Minibinder design against HndB

The target was HndB, a subunit of an NADP-reducing hydrogenase from Anaerolineae, or possibly one domain of it. Its site combined an N-terminal loop and helix, rich in aliphatic and charged side chains, with basic residues on strands and nearby glycine-containing loops.

Target sequence: MDRIRSLDDLKKAKDSALQKEREEAEKHRFQVRVSLGSCGIAVGAAETFEALERLIVEKEANGVLLKKVGCIGLCSLEPVIQVAETDRPQVTYGKVTPAVARRIFAEHIEKGLVVQEFVVEKI

Starting binder, 63 residues: SNYYSLKKFVEAMVKYEIPFELFEELEKIFENGGGVDELYDYIKEKREEYAEEYEDFFDEYLN

None of these binders was made or assayed, so all structures and outcomes are predictions.

At the start, binder helices 1 and 2 covered the target's N-terminal region, including Ile4, Leu7, Leu10 and Lys14. Binder Glu17 reached the strands, and Tyr54 and Phe57 lay against target Gly70. Each round applied swaps to the incumbent, the best design so far, and was judged against it.

Round 1. E17I with F57Y was predicted to bind far worse. Binder Glu17, in the loop after helix 1, had formed salt bridges with target Arg33 and Lys67, while Phe57 in helix 4 had rested on target Val69 and Gly70. Isoleucine cannot pair with those charges, a plausible cause, but the variant could not be placed reliably on the target.

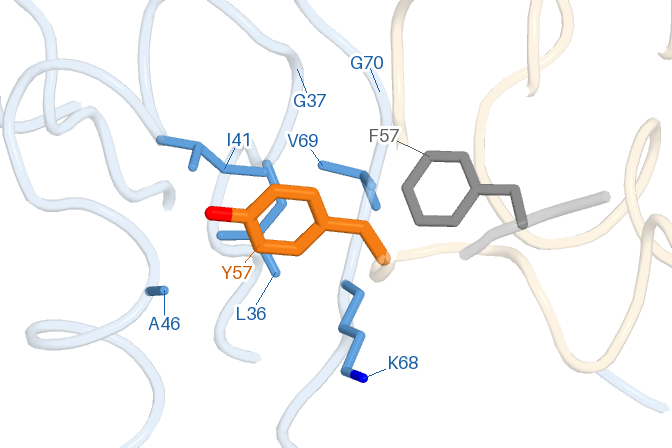
F57Y overlaid on the incumbent's pose near target Val69 and Gly70, with the old side chain gray, the new one orange and target residues blue. The close-ups each come from a single predicted structure, whose polar contacts are dashed; only those that persist from model to model count as bonds in the text.

Round 2. E17V, F30W and L39N were predicted to weaken binding greatly. No dependable complex emerged. Besides removing the binder loop's acid, the swaps enlarged Phe30, which had reached from helix 2 to target residues Ile4 through Leu7 and Leu10. Binder Leu39 in helix 3 had no lasting target contact, so a polar replacement may have disturbed the fold.

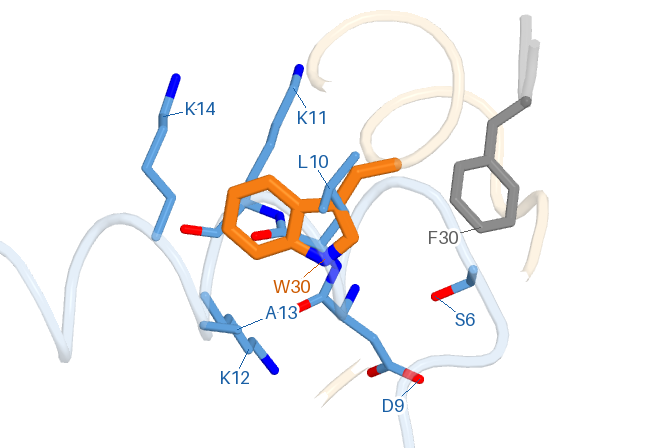
F30W overlaid on the incumbent's pose near target Ser6 and Leu10.

Round 3. E11D, K15E and E31M were predicted to be very harmful. In binder helix 1, Lys15 had leaned on target Glu21, which a glutamate might repel. Binder Glu11 and Glu31 had only grazed target Ala17 and Leu7, respectively. The new contacts were too uncertain to read.

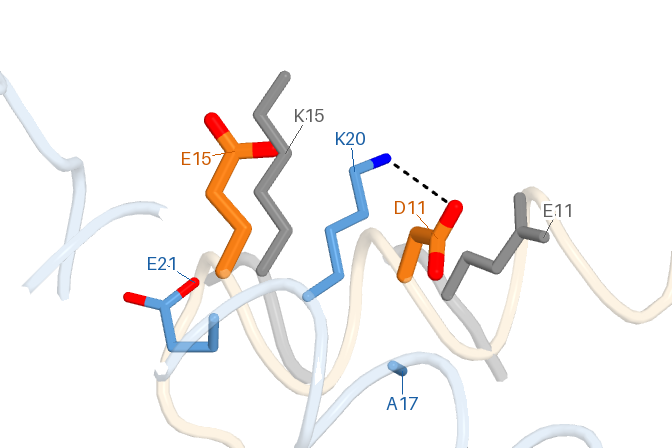
K15E and E11D beside target Ala17, Lys20 and Glu21.

Round 4. With E17W and Y54L, the design was predicted to bind worse. Tryptophan offered no charge for target Arg33 and Lys67, and leucine replaced the binder loop ring that had covered target Gly70. Either loss could have mattered, and the model settled on no clear arrangement.

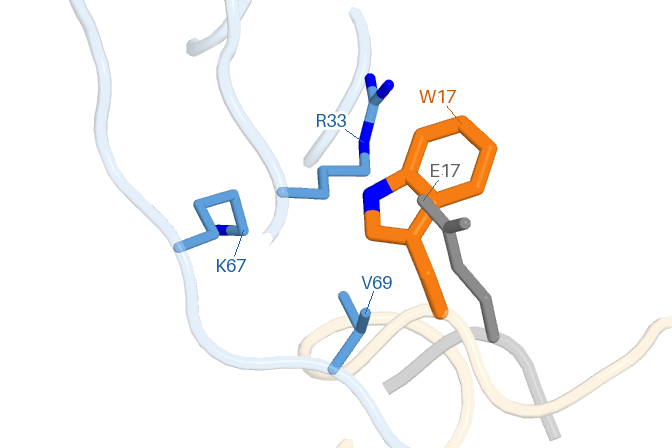
E17W with target Arg33, Lys67 and Val69.

Round 5. V14E and E53D were predicted to weaken binding sharply. Val14 in binder helix 1 had nestled against target Ala17 and Leu18, a nonpolar patch where a carboxylate would probably be costly to bury. The other swap shortened the helix 3 side chain that had met target Ser38. The variant's placement was unresolved.

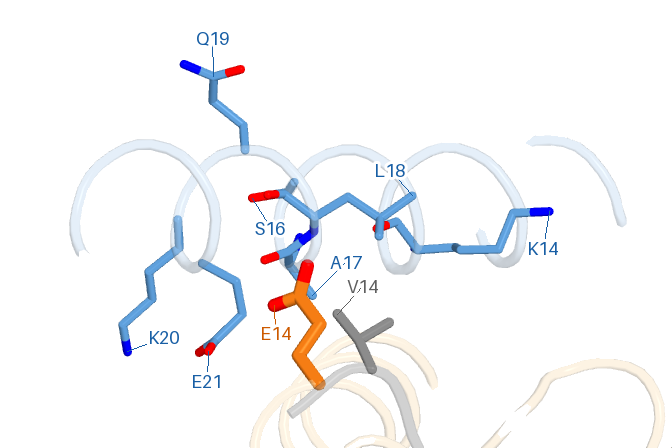
V14E overlaid on the incumbent's pose near target Ala17, Leu18 and Glu21.

Round 6. The combination of E17R, E31L and F57H was predicted to bind much worse. Arginine put a positive charge where the binder had faced target Arg33 and Lys67, and histidine made the ring by target Val69 more polar. Binder position 31 had been peripheral. Without a trustworthy complex, repulsion remained an inference.

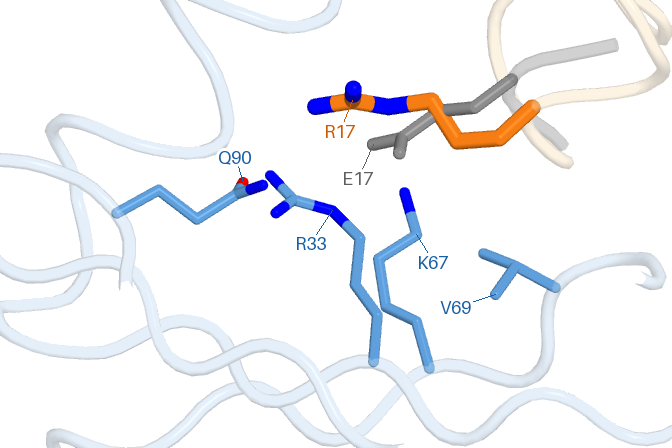
E17R with target Arg33, Lys67 and Val69.

Round 7. Y16D and E17D were predicted to be strongly harmful. Binder Tyr16, at the end of helix 1, had lain against target Lys68 and shared a backbone hydrogen bond with Gly70. Aspartate kept the charge at binder position 17, so shorter reach or the missing neighbouring ring may have been responsible. No reliable geometry was available to distinguish them.

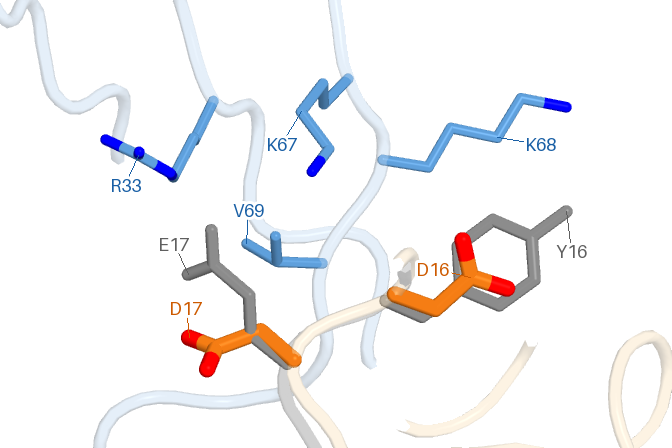
Y16D and E17D with target Arg33, Lys67 and Lys68.

Round 8. E17R, F23M and F30Y were predicted to weaken binding severely. The charge reversal recurred, while binder helix 2 lost the ring against target Lys14 and gained a hydroxyl by the target's N-terminal loop. The binding mode was again uncertain, and the effects could not be separated.

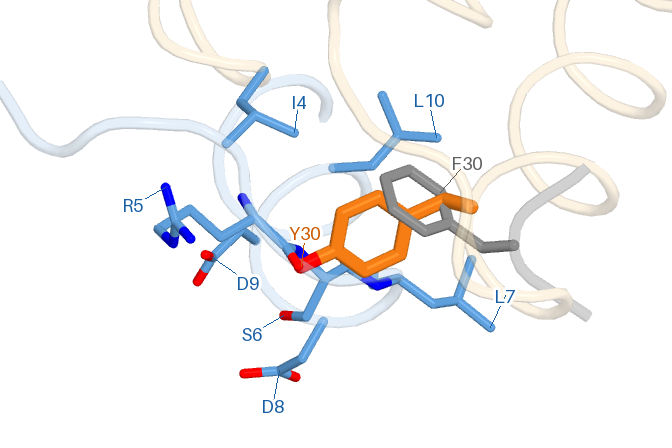
F30Y overlaid on the incumbent's pose near target Ile4, Leu7 and Leu10.

Round 9. F30W with V36Y was predicted to leave binding about the same, and the incumbent stayed. Binder Trp30 kept target Ser6 and Leu7 and reached Arg3, but gave up Ile4, Arg5 and Leu10. Tyr36 in binder helix 3 settled against target Ser6, and binder Tyr54 gained a hydrogen bond to the backbone of target Cys71. Gains may have balanced losses, which suggested that tryptophan alone did not explain round 2.

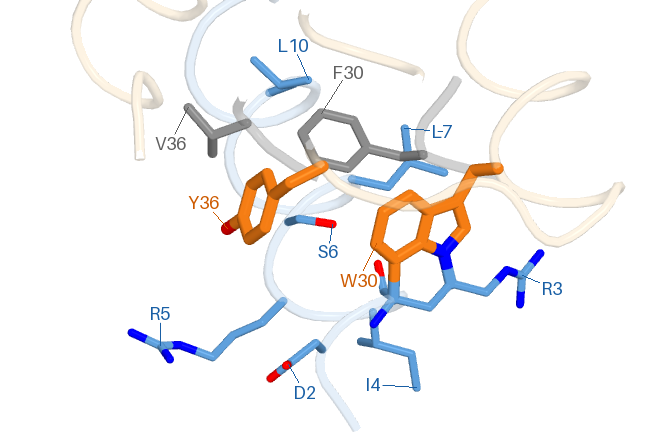
F30W and V36Y with target Arg3, Ile4, Ser6 and Leu7.

Round 10. F23Y and Y54L were predicted to be harmful. Binder Tyr23 met target Lys14 as phenylalanine had, whereas Leu54 lost hold of target Gly70 and binder Phe57 slipped off target Val69. That pointed to Y54L as the likelier cause, without isolating it.

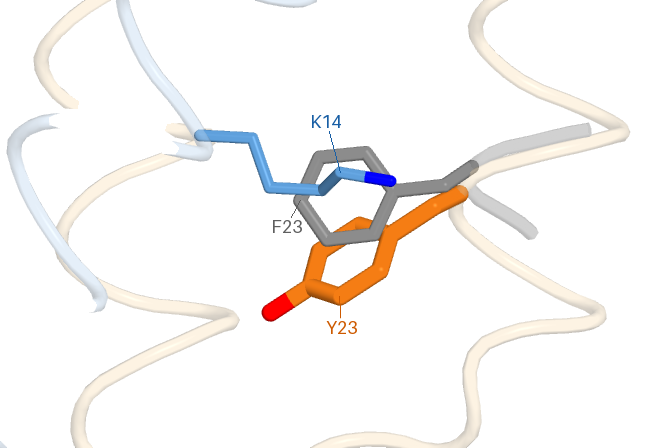
F23Y beside target Lys14.

Round 11. A variant carrying V14W, F30M and E53S was predicted to bind far worse. Tryptophan may have crowded target Ala17 and Leu18, while methionine lacked the flat face that had spanned target Ile4 to Leu10. Serine offered less reach toward target Ser38. No credible complex was obtained to check these ideas.

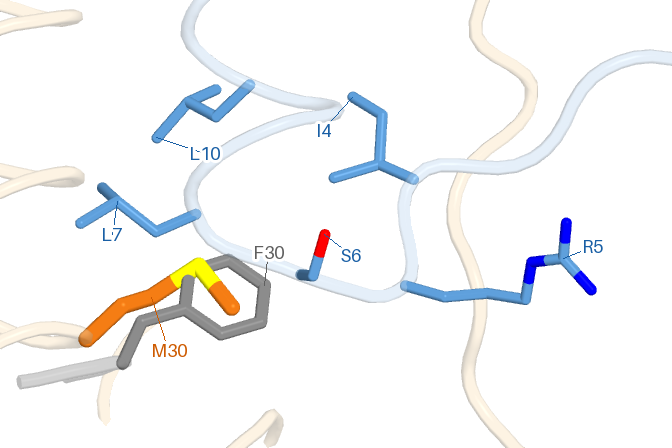
F30M with target Ile4, Leu7 and Leu10.

Round 12. F20Y, L26M and L39V were predicted to strengthen binding, and all three entered the incumbent. In binder helix 2, Leu26 had only brushed target Leu10, but the longer, flexible methionine packed against it. Binder Glu27 also gained contact with target Leu10, as did Glu31 with Leu7, although Phe57 left target Val69. Binder Tyr20 just grazed target Lys14, and Val39 stayed off the interface. A closer fit between helices was a plausible explanation, with no single swap shown to be responsible.

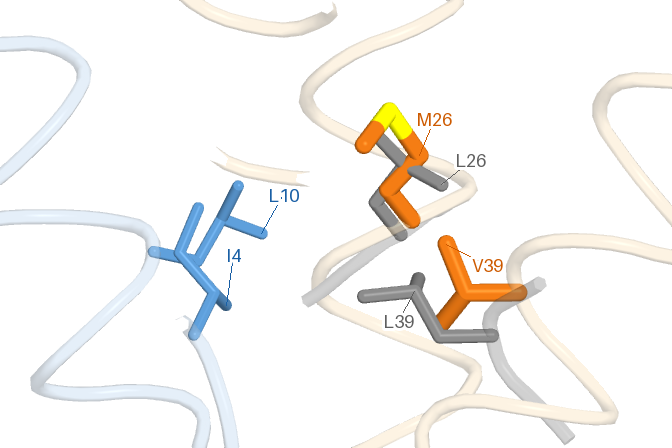
L26M and L39V with target Ile4 and Leu10.

Round 13. K15A and I18L were predicted to be very helpful, and both were carried forward. Binder position 15 traded its contact with target Glu21 for a backbone hydrogen bond to target Lys67. Glu55 in binder helix 4 gained contact with target Gly37 and Ser38, including a hydrogen bond to the serine. Removing a long, positive side chain may have eased the approach to the basic strand. Binder loop position 18 made no steady target contact before or after, but could have acted indirectly.

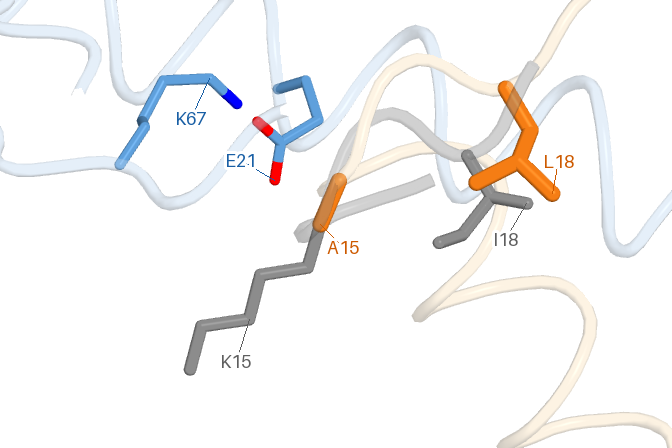
K15A and I18L with target Glu21 and Lys67.

Round 14. E27A, F30L and E55P were predicted to weaken binding. Binder Ala27 lost the salt bridge to target Lys14 and most of its packing, and Leu30 no longer reached target Ile4 or Arg5. Binder Pro55 kept target Gly37 but lost Ser38 and Ile41. Backbone hydrogen bonds from binder Ala15 and Asp56 also disappeared, so the cost was probably spread across the site.

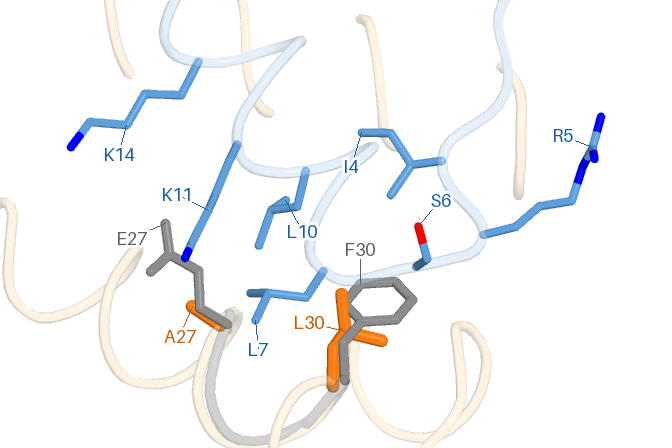
E27A and F30L with target Ile4, Leu7, Leu10 and Lys14.

Round 15. After E31Q, V36I and Y54A, the design was predicted to bind far worse. Binder Ala54 did not hold target Gly70, Gln31 loosened from target Leu7, and position 36 remained marginal. Binder Ala15, Glu52 and Glu53 lost backbone hydrogen bonds with target Lys67, Ser38 and Cys71, respectively, and new bonds from binder Tyr16 did not compensate. Together with round 10, this suggested that the Tyr54 ring helped seat the surrounding segment.

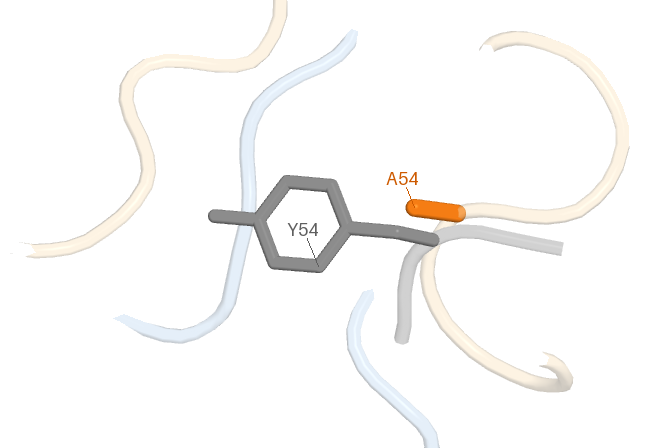
Y54A, with the old binder overlaid on the new pose and no target residue near enough to draw.

Round 16. A15K, Y20F and E52D were predicted to be harmful. Binder Lys15 returned to target Glu21 and lost the bond to Lys67, consistent with the reading of round 13. However, Asp52 in binder helix 3 also lost the backbone bond with target Ser38, so lysine could not take sole blame. Neither ring at binder position 20 held a steady target contact in this comparison.

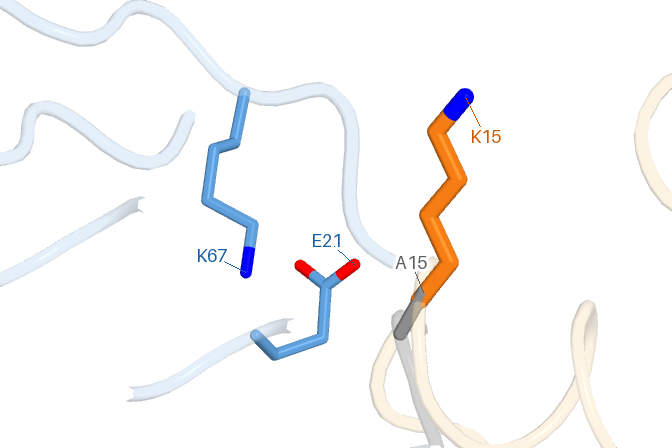
A15K with target Glu21 and Lys67.

The best design came from round 13 and carried K15A, I18L, F20Y, L26M and L39V. It was predicted to bind far better than the start, with a confidently modelled interface.

Final sequence: SNYYSLKKFVEAMVAYELPYELFEEMEKIFENGGGVDEVYDYIKEKREEYAEEYEDFFDEYLN

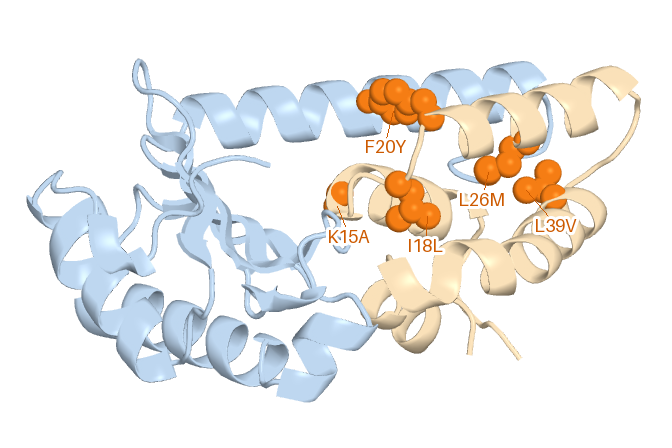
The final complex, with the target pale blue, the binder pale orange and side chains that differ from the start as orange spheres.

Against the target's N-terminal region, the predictions favored a nonpolar binder face of Leu6, Val10, a compact Val14, Phe23, Met26 and Phe30, with Glu27 pairing with target Lys14. Tryptophan at binder position 30 was tolerated alongside Tyr36. At the strands, they favored binder Glu17 bridging target Arg33 and Lys67, next to Tyr16 and a small residue at position 15. At the glycine-containing loops, they favored binder Tyr54 on target Gly70, Glu55 bonded to target Ser38, and backbone bonds from binder positions 52, 53 and 56, with Asp56 also pairing with target Lys68.

The predictions disfavored designs that replaced binder Glu17, put charge or bulk at position 14, or removed the rings at positions 30 and 54. Every round combined swaps, so these preferences for individual positions remained inferences.